Nanobody variants against a DUF559 domain-containing protein

A leucine on a helix of the target, a DUF559 domain-containing protein from Bacteroidota, lies within reach of all three binding loops of the starting nanobody. Beside it runs a short loop with exposed backbone, and around it are other hydrophobic side chains and a few positive charges.

Target sequence: MQQKTNPHASLGAQNSPLPEGCPKDGVLKNILQKDIIINGTTLKLTPITNLPYQPRLKERAKALRQAGNLPEVLFWMQITKKRFHKIDFDRQRIIGNYIVDFYIKKLGLVIEIDGCSHDDKQAYDKLREDYLISLGLKVYRISVDDVMKQMDFVIMGLEKYIIAEYGIIPP

Starting nanobody: QLQLVESGGGLVQAGGSLRLSCTASGSTSDMGWFRQGPGKEREFVAYIKYKGGSTYYADSVKGRFTISRDNAKNTLYLQMNSLKSEDTAVYYCAAVTRGSPRELVWGKGTRVTVSS

Every structure and binding effect described here is computed, and none is measured. Residues are numbered sequentially along each chain, not by an antibody scheme, and belong to the nanobody unless marked as the target's.

The leucine is target L70, and D30, Y47 and V96 all rest against it. S29 and D30 hydrogen-bond to the backbone of target G68 and L70, respectively. F44 and Y47 meet target M148, and D59 forms a salt bridge with target K149. Each design below is made from, and compared with, the best so far, called the incumbent.

Design 1 carries T97P, in the third binding loop, CDR3, and its predicted affinity is higher. Neither threonine nor proline keeps a steady contact with the target. Nearby, L104 gains contact with target L70, while R102 loses its packing and hydrogen bond to target R65. Proline restricts the backbone, so it may act by reshaping the loop. This design becomes the incumbent.

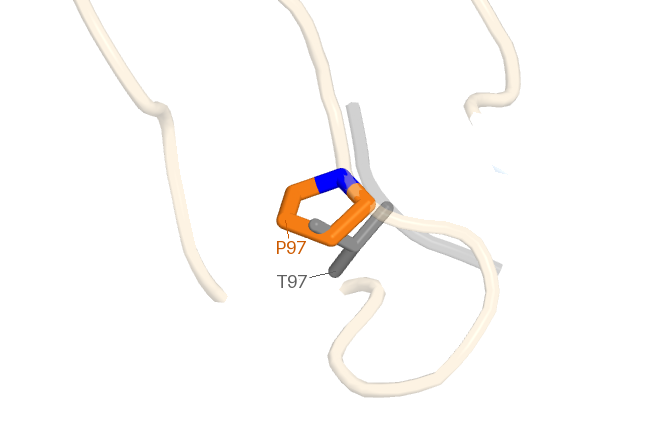
T97P is shown with the old side chain gray and the new one orange; target residues, blue in the close-ups, are too distant to appear here. Here and below, any dashes link polar atoms that lie close in one sampled model; only those that persist from model to model count as bonds in the text.

With V96Y/L104D, design 2 is predicted to weaken binding greatly. In the incumbent, V96 lies against target G68, L70 and V73, and L104 against target L70, L74 and M77. The variant cannot be placed reliably on the target. Tyrosine may crowd this hydrophobic patch and aspartate would be costly to bury there, but their effects cannot be separated.

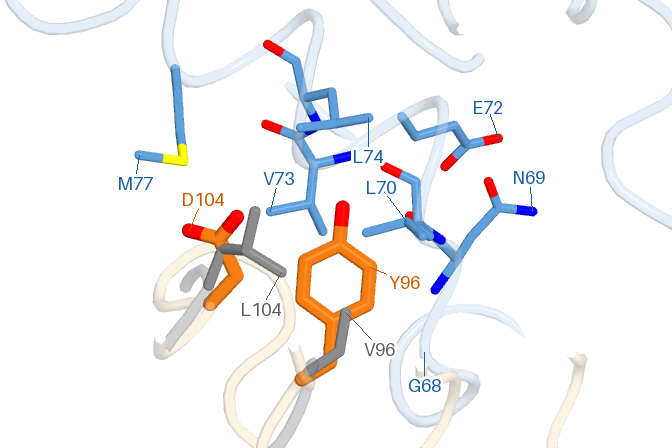
V96Y/L104D is laid onto the incumbent's pose, beside target L70, V73, L74 and M77.

Design 3, P101L, leaves predicted affinity essentially unchanged. This CDR3 position trades contact with target G68 for packing against target R65 and Q66 and a hydrogen bond from its backbone to target R91. R102 also reaches target W76. The added contacts bring no clear benefit, so the incumbent keeps its proline.

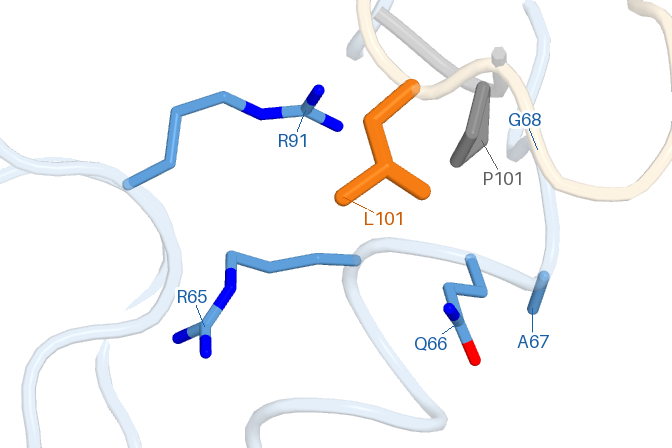
P101L is shown with target R65, Q66, G68 and R91.

In design 4, L104F, predicted affinity falls steeply. The leucine fits against target L70, L74 and M77, whereas the phenylalanine variant has no dependable bound structure. Both side chains are hydrophobic, which suggests that shape matters here: a broad, rigid ring may not fit along the helix as leucine does.

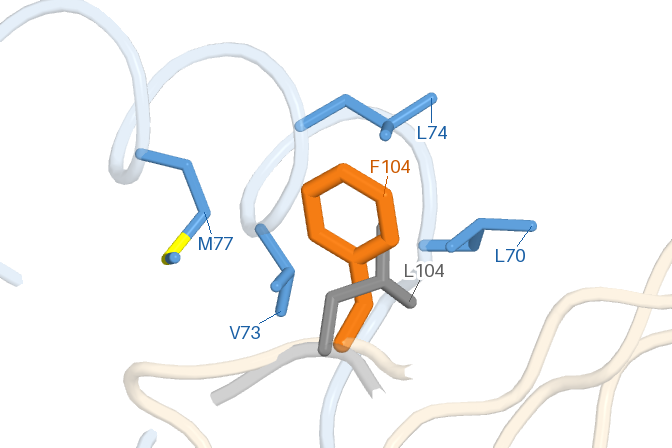
L104F is shown with target L70, V73, L74 and M77.

Design 5 makes the edit Y47V, at the start of CDR2, and predicted affinity is lower. Valine still reaches target L70 and M148 but loses the tyrosine's contact with target P71. Aromatic rings pack well against proline, and the shorter side chain probably leaves that surface uncovered. Y47 stays.

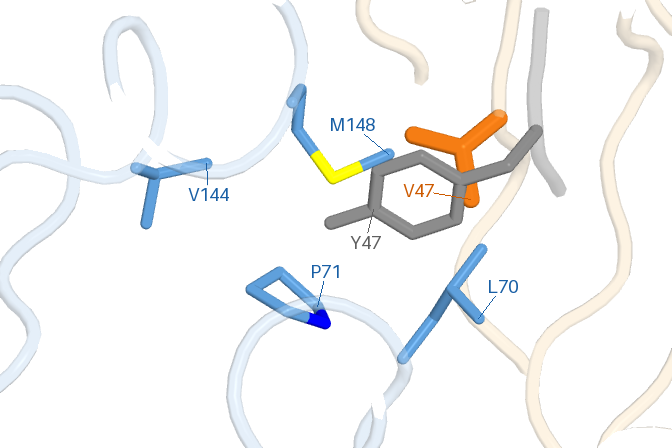
Y47V is shown with target L70, P71, V144 and M148.

Design 6 pairs two CDR3 edits, G99S/R102P, and is predicted to strengthen binding. Position 99 has no lasting target contact before or after. R102 holds a positive charge close to target R91, whereas the neutral proline packs against that arginine. Relief of repulsion is a plausible explanation, though neither edit is tested alone. Both pass into the new incumbent.

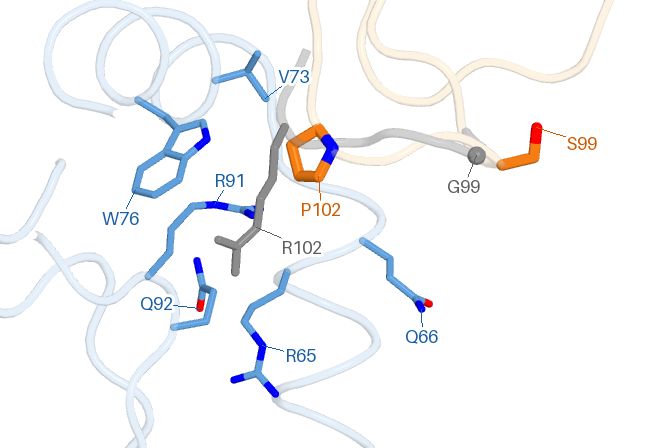
G99S/R102P is shown with target R65, W76 and R91.

For design 7, G32L, predicted affinity is far lower. The glycine, on the strand just after CDR1, only grazes target L70, and with leucine no convincing complex emerges. The space between this strand and the target may be too shallow for so long a side chain.

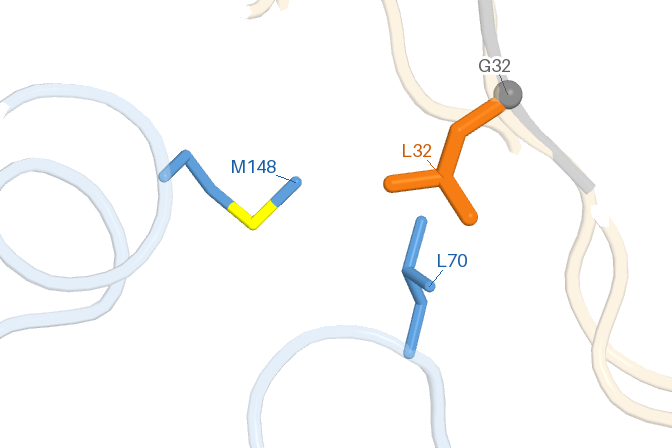
G32L is laid onto the incumbent's pose, near target L70 and M148.

Design 8 combines K49Q/V96S/P102E, and predicted affinity falls sharply. In the incumbent, K49 of CDR2 brushes target N69, V96 rests on target G68, L70 and V73, and P102 meets target R91. The variant's placement is too uncertain to assign contacts. Serine would give up hydrophobic packing, and any attraction between glutamate and target R91 apparently fails to rescue the combination.

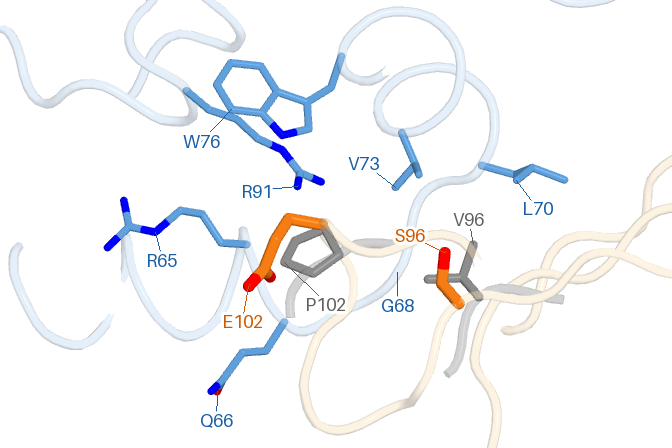
V96S/P102E is shown with target G68, L70, V73 and R91.

With G32T/R98S/P102V in design 9, predicted affinity rises. T32 packs against target L70, which glycine hardly reaches, and position 102 moves from target R91 to target W76. S98 gives up the arginine's faint contact with target Q66, and L104 loses target L74. Compact threonine may fill a gap too small for leucine, and valine suits a tryptophan surface, but the credit belongs to the group. All three edits are carried forward.

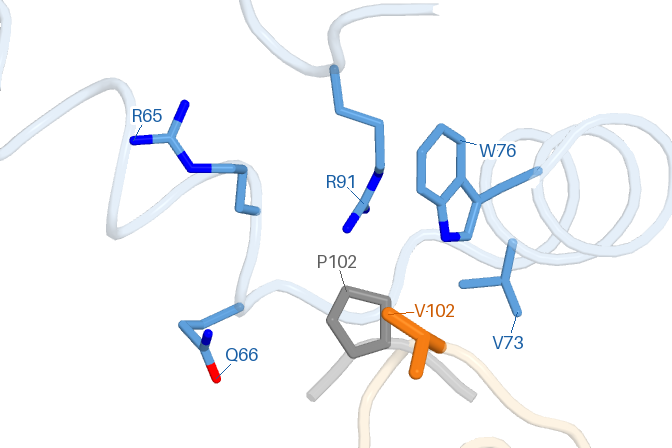
P102V is shown with target V73, W76 and R91.

Design 10, D30S in CDR1, has much lower predicted affinity. The aspartate lies against target N69 and L70 and hydrogen-bonds to the latter's backbone. Serine bonds to the backbone of target G68 instead, and S29 loses its own bond to that residue. Serine seems too short to take over the aspartate's role, and its neighbour is disturbed as well.

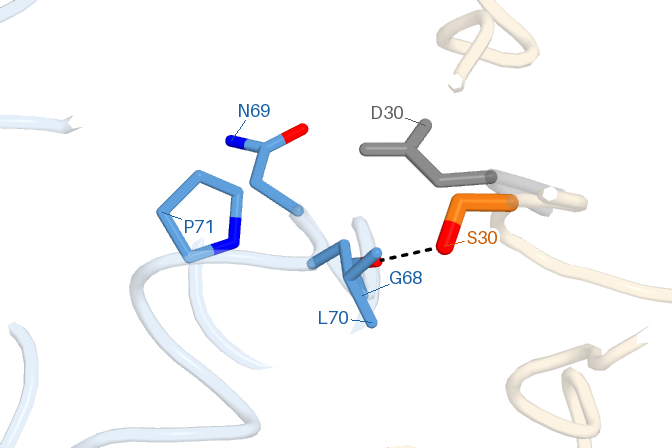
D30S is shown with target G68, N69, L70 and P71.

Y56V, just beyond CDR2, gives design 11, which is predicted to weaken binding markedly. Although Y56 touches target C116 and V144 in the starting design, it has no steady target contact in the incumbent, and valine gains one with target M148. The contacts do not explain this result.

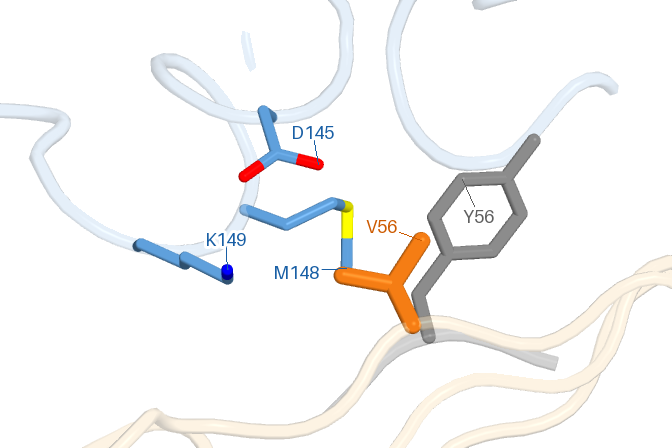
Y56V is shown near target D145, M148 and K149, with the incumbent laid onto the variant's pose.

Design 12 carries D30F, and predicted affinity falls a long way. The ring spreads over target G68, N69, L70 and V73 but cannot make the aspartate's hydrogen bond. The nanobody shifts: F34 and F44 reach target L70, S29 leaves target G68 for target A67, and Y47 loses target M148. Extra hydrophobic contact appears to be a poor substitute for the hydrogen bonds that position CDR1.

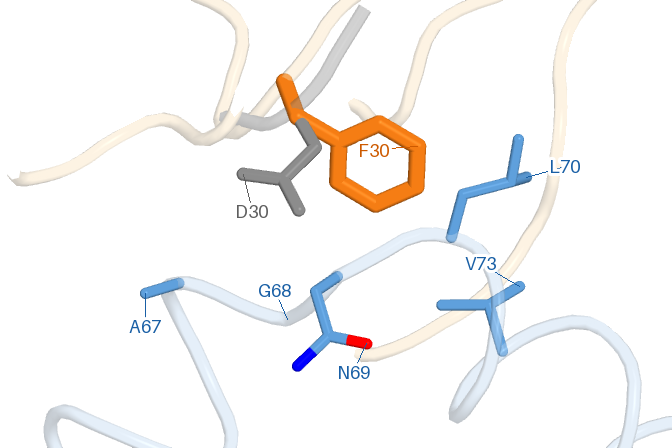
D30F is shown near target G68, N69, L70 and V73, with the incumbent laid onto the variant's pose.

In design 13, S29E/T32N/L104Y, predicted affinity is far lower. The incumbent uses S29 to hydrogen-bond to the backbone of target A67 and G68, T32 to meet target L70, and L104 to meet target M77. The variant has no trustworthy bound arrangement. Each replacement is larger, so crowding is plausible, and the tyrosine recalls L104F, but no single edit can be blamed.

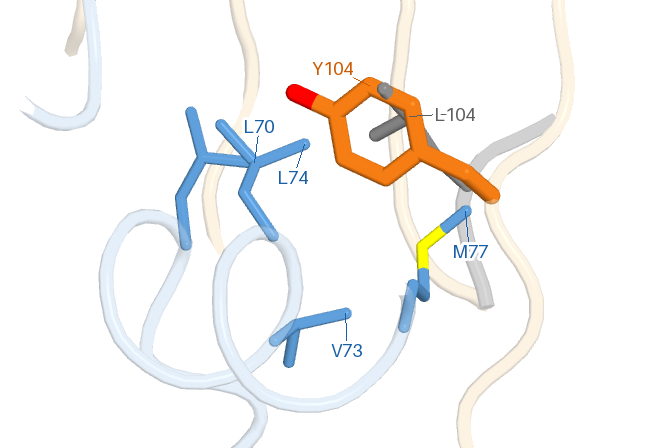
L104Y is laid onto the incumbent's pose, beside target L70, V73, L74 and M77.

Design 14, K49S/V96I/V102D, is predicted to weaken binding. I96 keeps the valine's partners, and S49 loses only a marginal contact with target N69. D102 merely skims target V73, W76, M77 and R91, where valine packs against the tryptophan. Elsewhere, Y56 gains target V144 and S29 loses its bond to target G68. A charge beside hydrophobic surface may account for part of the loss.

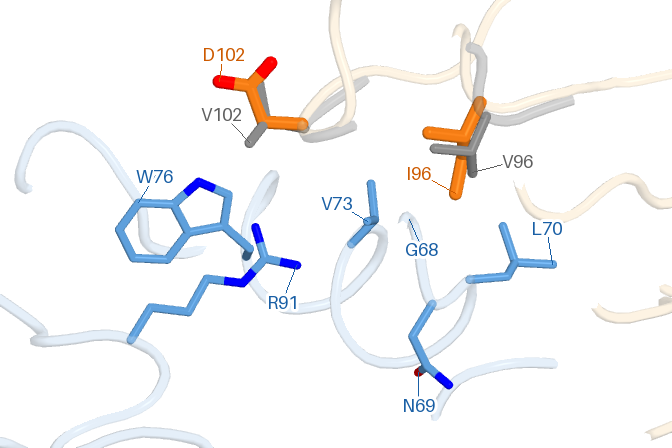
V96I/V102D is shown with target L70, V73, W76 and R91.

With D30R/Y56N, design 15 has lower predicted affinity. The nanobody docks differently: R30 gives up the aspartate's contacts with target N69 and L70, bonds to the backbone of target T49 and L135, and leans on the latter. N56 brushes target K138, whereas the tyrosine has no steady partner. Since the pose differs, this design says little about how either edit fits the original site.

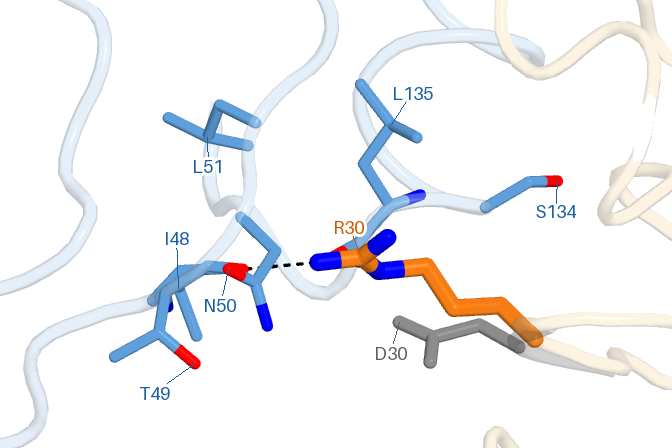
D30R is shown near target T49 and L135, with the incumbent laid onto the variant's pose.

Design 16 introduces D30Y/V96N, and predicted affinity falls heavily. Both original residues touch target L70, and the variant finds no well-defined position on the target. Tyrosine probably forfeits the aspartate's hydrogen bond, as phenylalanine does, while asparagine would put a polar amide against target L70 and V73.

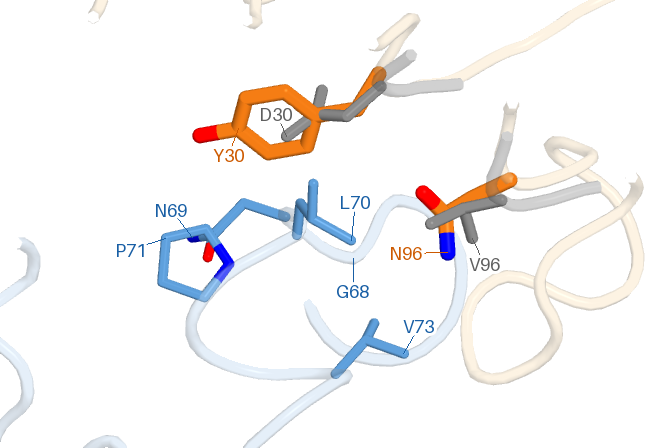
D30Y/V96N is shown with target G68, N69, L70 and V73.

For design 17, S29G/P101S/E103D, predicted affinity is much lower. Glycine lacks the hydroxyl of S29 and loses its bonds to target A67 and G68. S101 keeps the proline's contact with target Q66 and adds hydrogen bonds to target Q66, G68 and R91, while position 103 remains at the fringe of target V73 and M77. D30 gains a backbone bond to target G68, and Y56 reaches target V144. Losing the S29 bonds or the proline's rigidity may outweigh these gains.

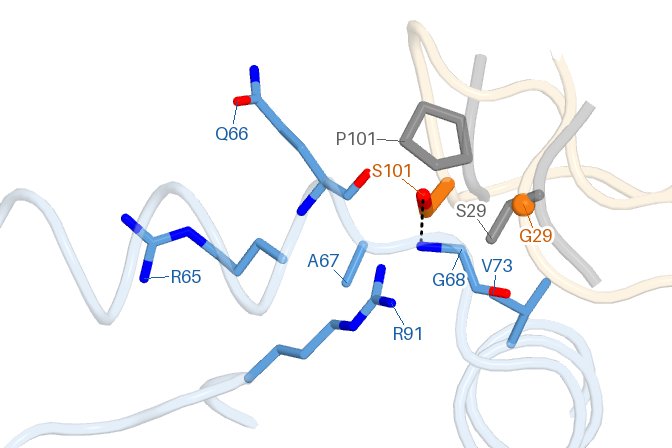
S29G/P101S is shown with target Q66, A67, G68 and R91.

Design 18, P101Q/E103Y, is predicted to weaken binding substantially. Where proline touches only target Q66, glutamine extends along target R65 through G68 and hydrogen-bonds to the backbone of target Q66. Y103 scarcely meets target V73, Y56 gains target V144, and S29 stops packing against target G68. These contacts do not account for the size of the loss. Since P101L is tolerated in an earlier incumbent, removing the proline may not explain it either.

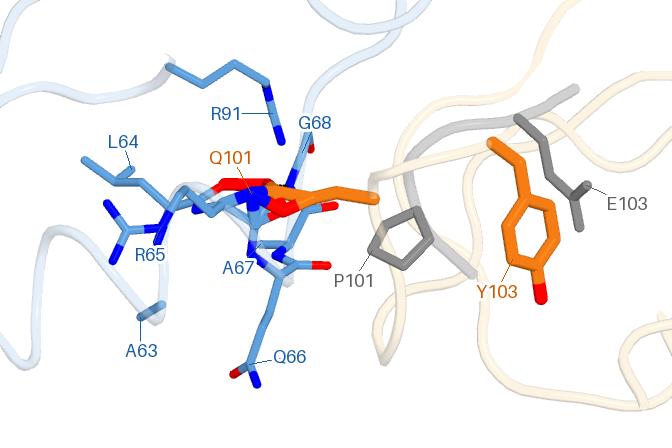
P101Q/E103Y is shown with target R65, Q66, A67 and G68.

Design 9 ranks highest in the series. It differs from the start by G32T/T97P/R98S/G99S/R102V, and its predicted affinity is far higher, although its modelled interface is only moderately confident.

Its sequence: QLQLVESGGGLVQAGGSLRLSCTASGSTSDMTWFRQGPGKEREFVAYIKYKGGSTYYADSVKGRFTISRDNAKNTLYLQMNSLKSEDTAVYYCAAVPSSSPVELVWGKGTRVTVSS

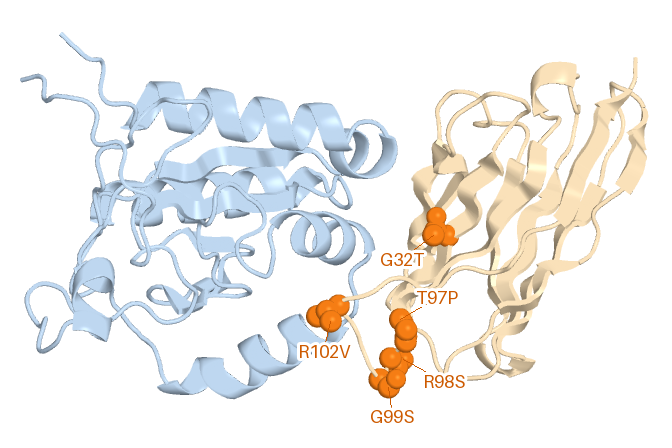
The whole complex of design 9 is shown with the target pale blue, the nanobody pale orange and the side chains that differ from the start as orange spheres.

The predictions favor a binder that surrounds target L70 with closely fitting side chains: aspartate at 30, a compact residue such as threonine at 32, tyrosine at 47 and valine at 96. They also favor keeping the hydrogen bonds from S29 and D30 to the target's backbone. Along CDR3, they prefer proline at 97, an uncharged residue at 102 near target W76 and R91, and leucine at 104 against target M77. F44 on target M148 and the salt bridge from D59 to target K149 complete the interface, though no edit tests them.

The single edits argue against replacing D30, shrinking Y47 or Y56 to valine, or placing leucine at 32 or an aromatic ring at 104. Less directly, the combined edits argue against polar or bulky residues at 96, acidic ones at 102, and changes to S29 or E103. On this target, predicted affinity depends more on preserving a close fit than on adding contacts.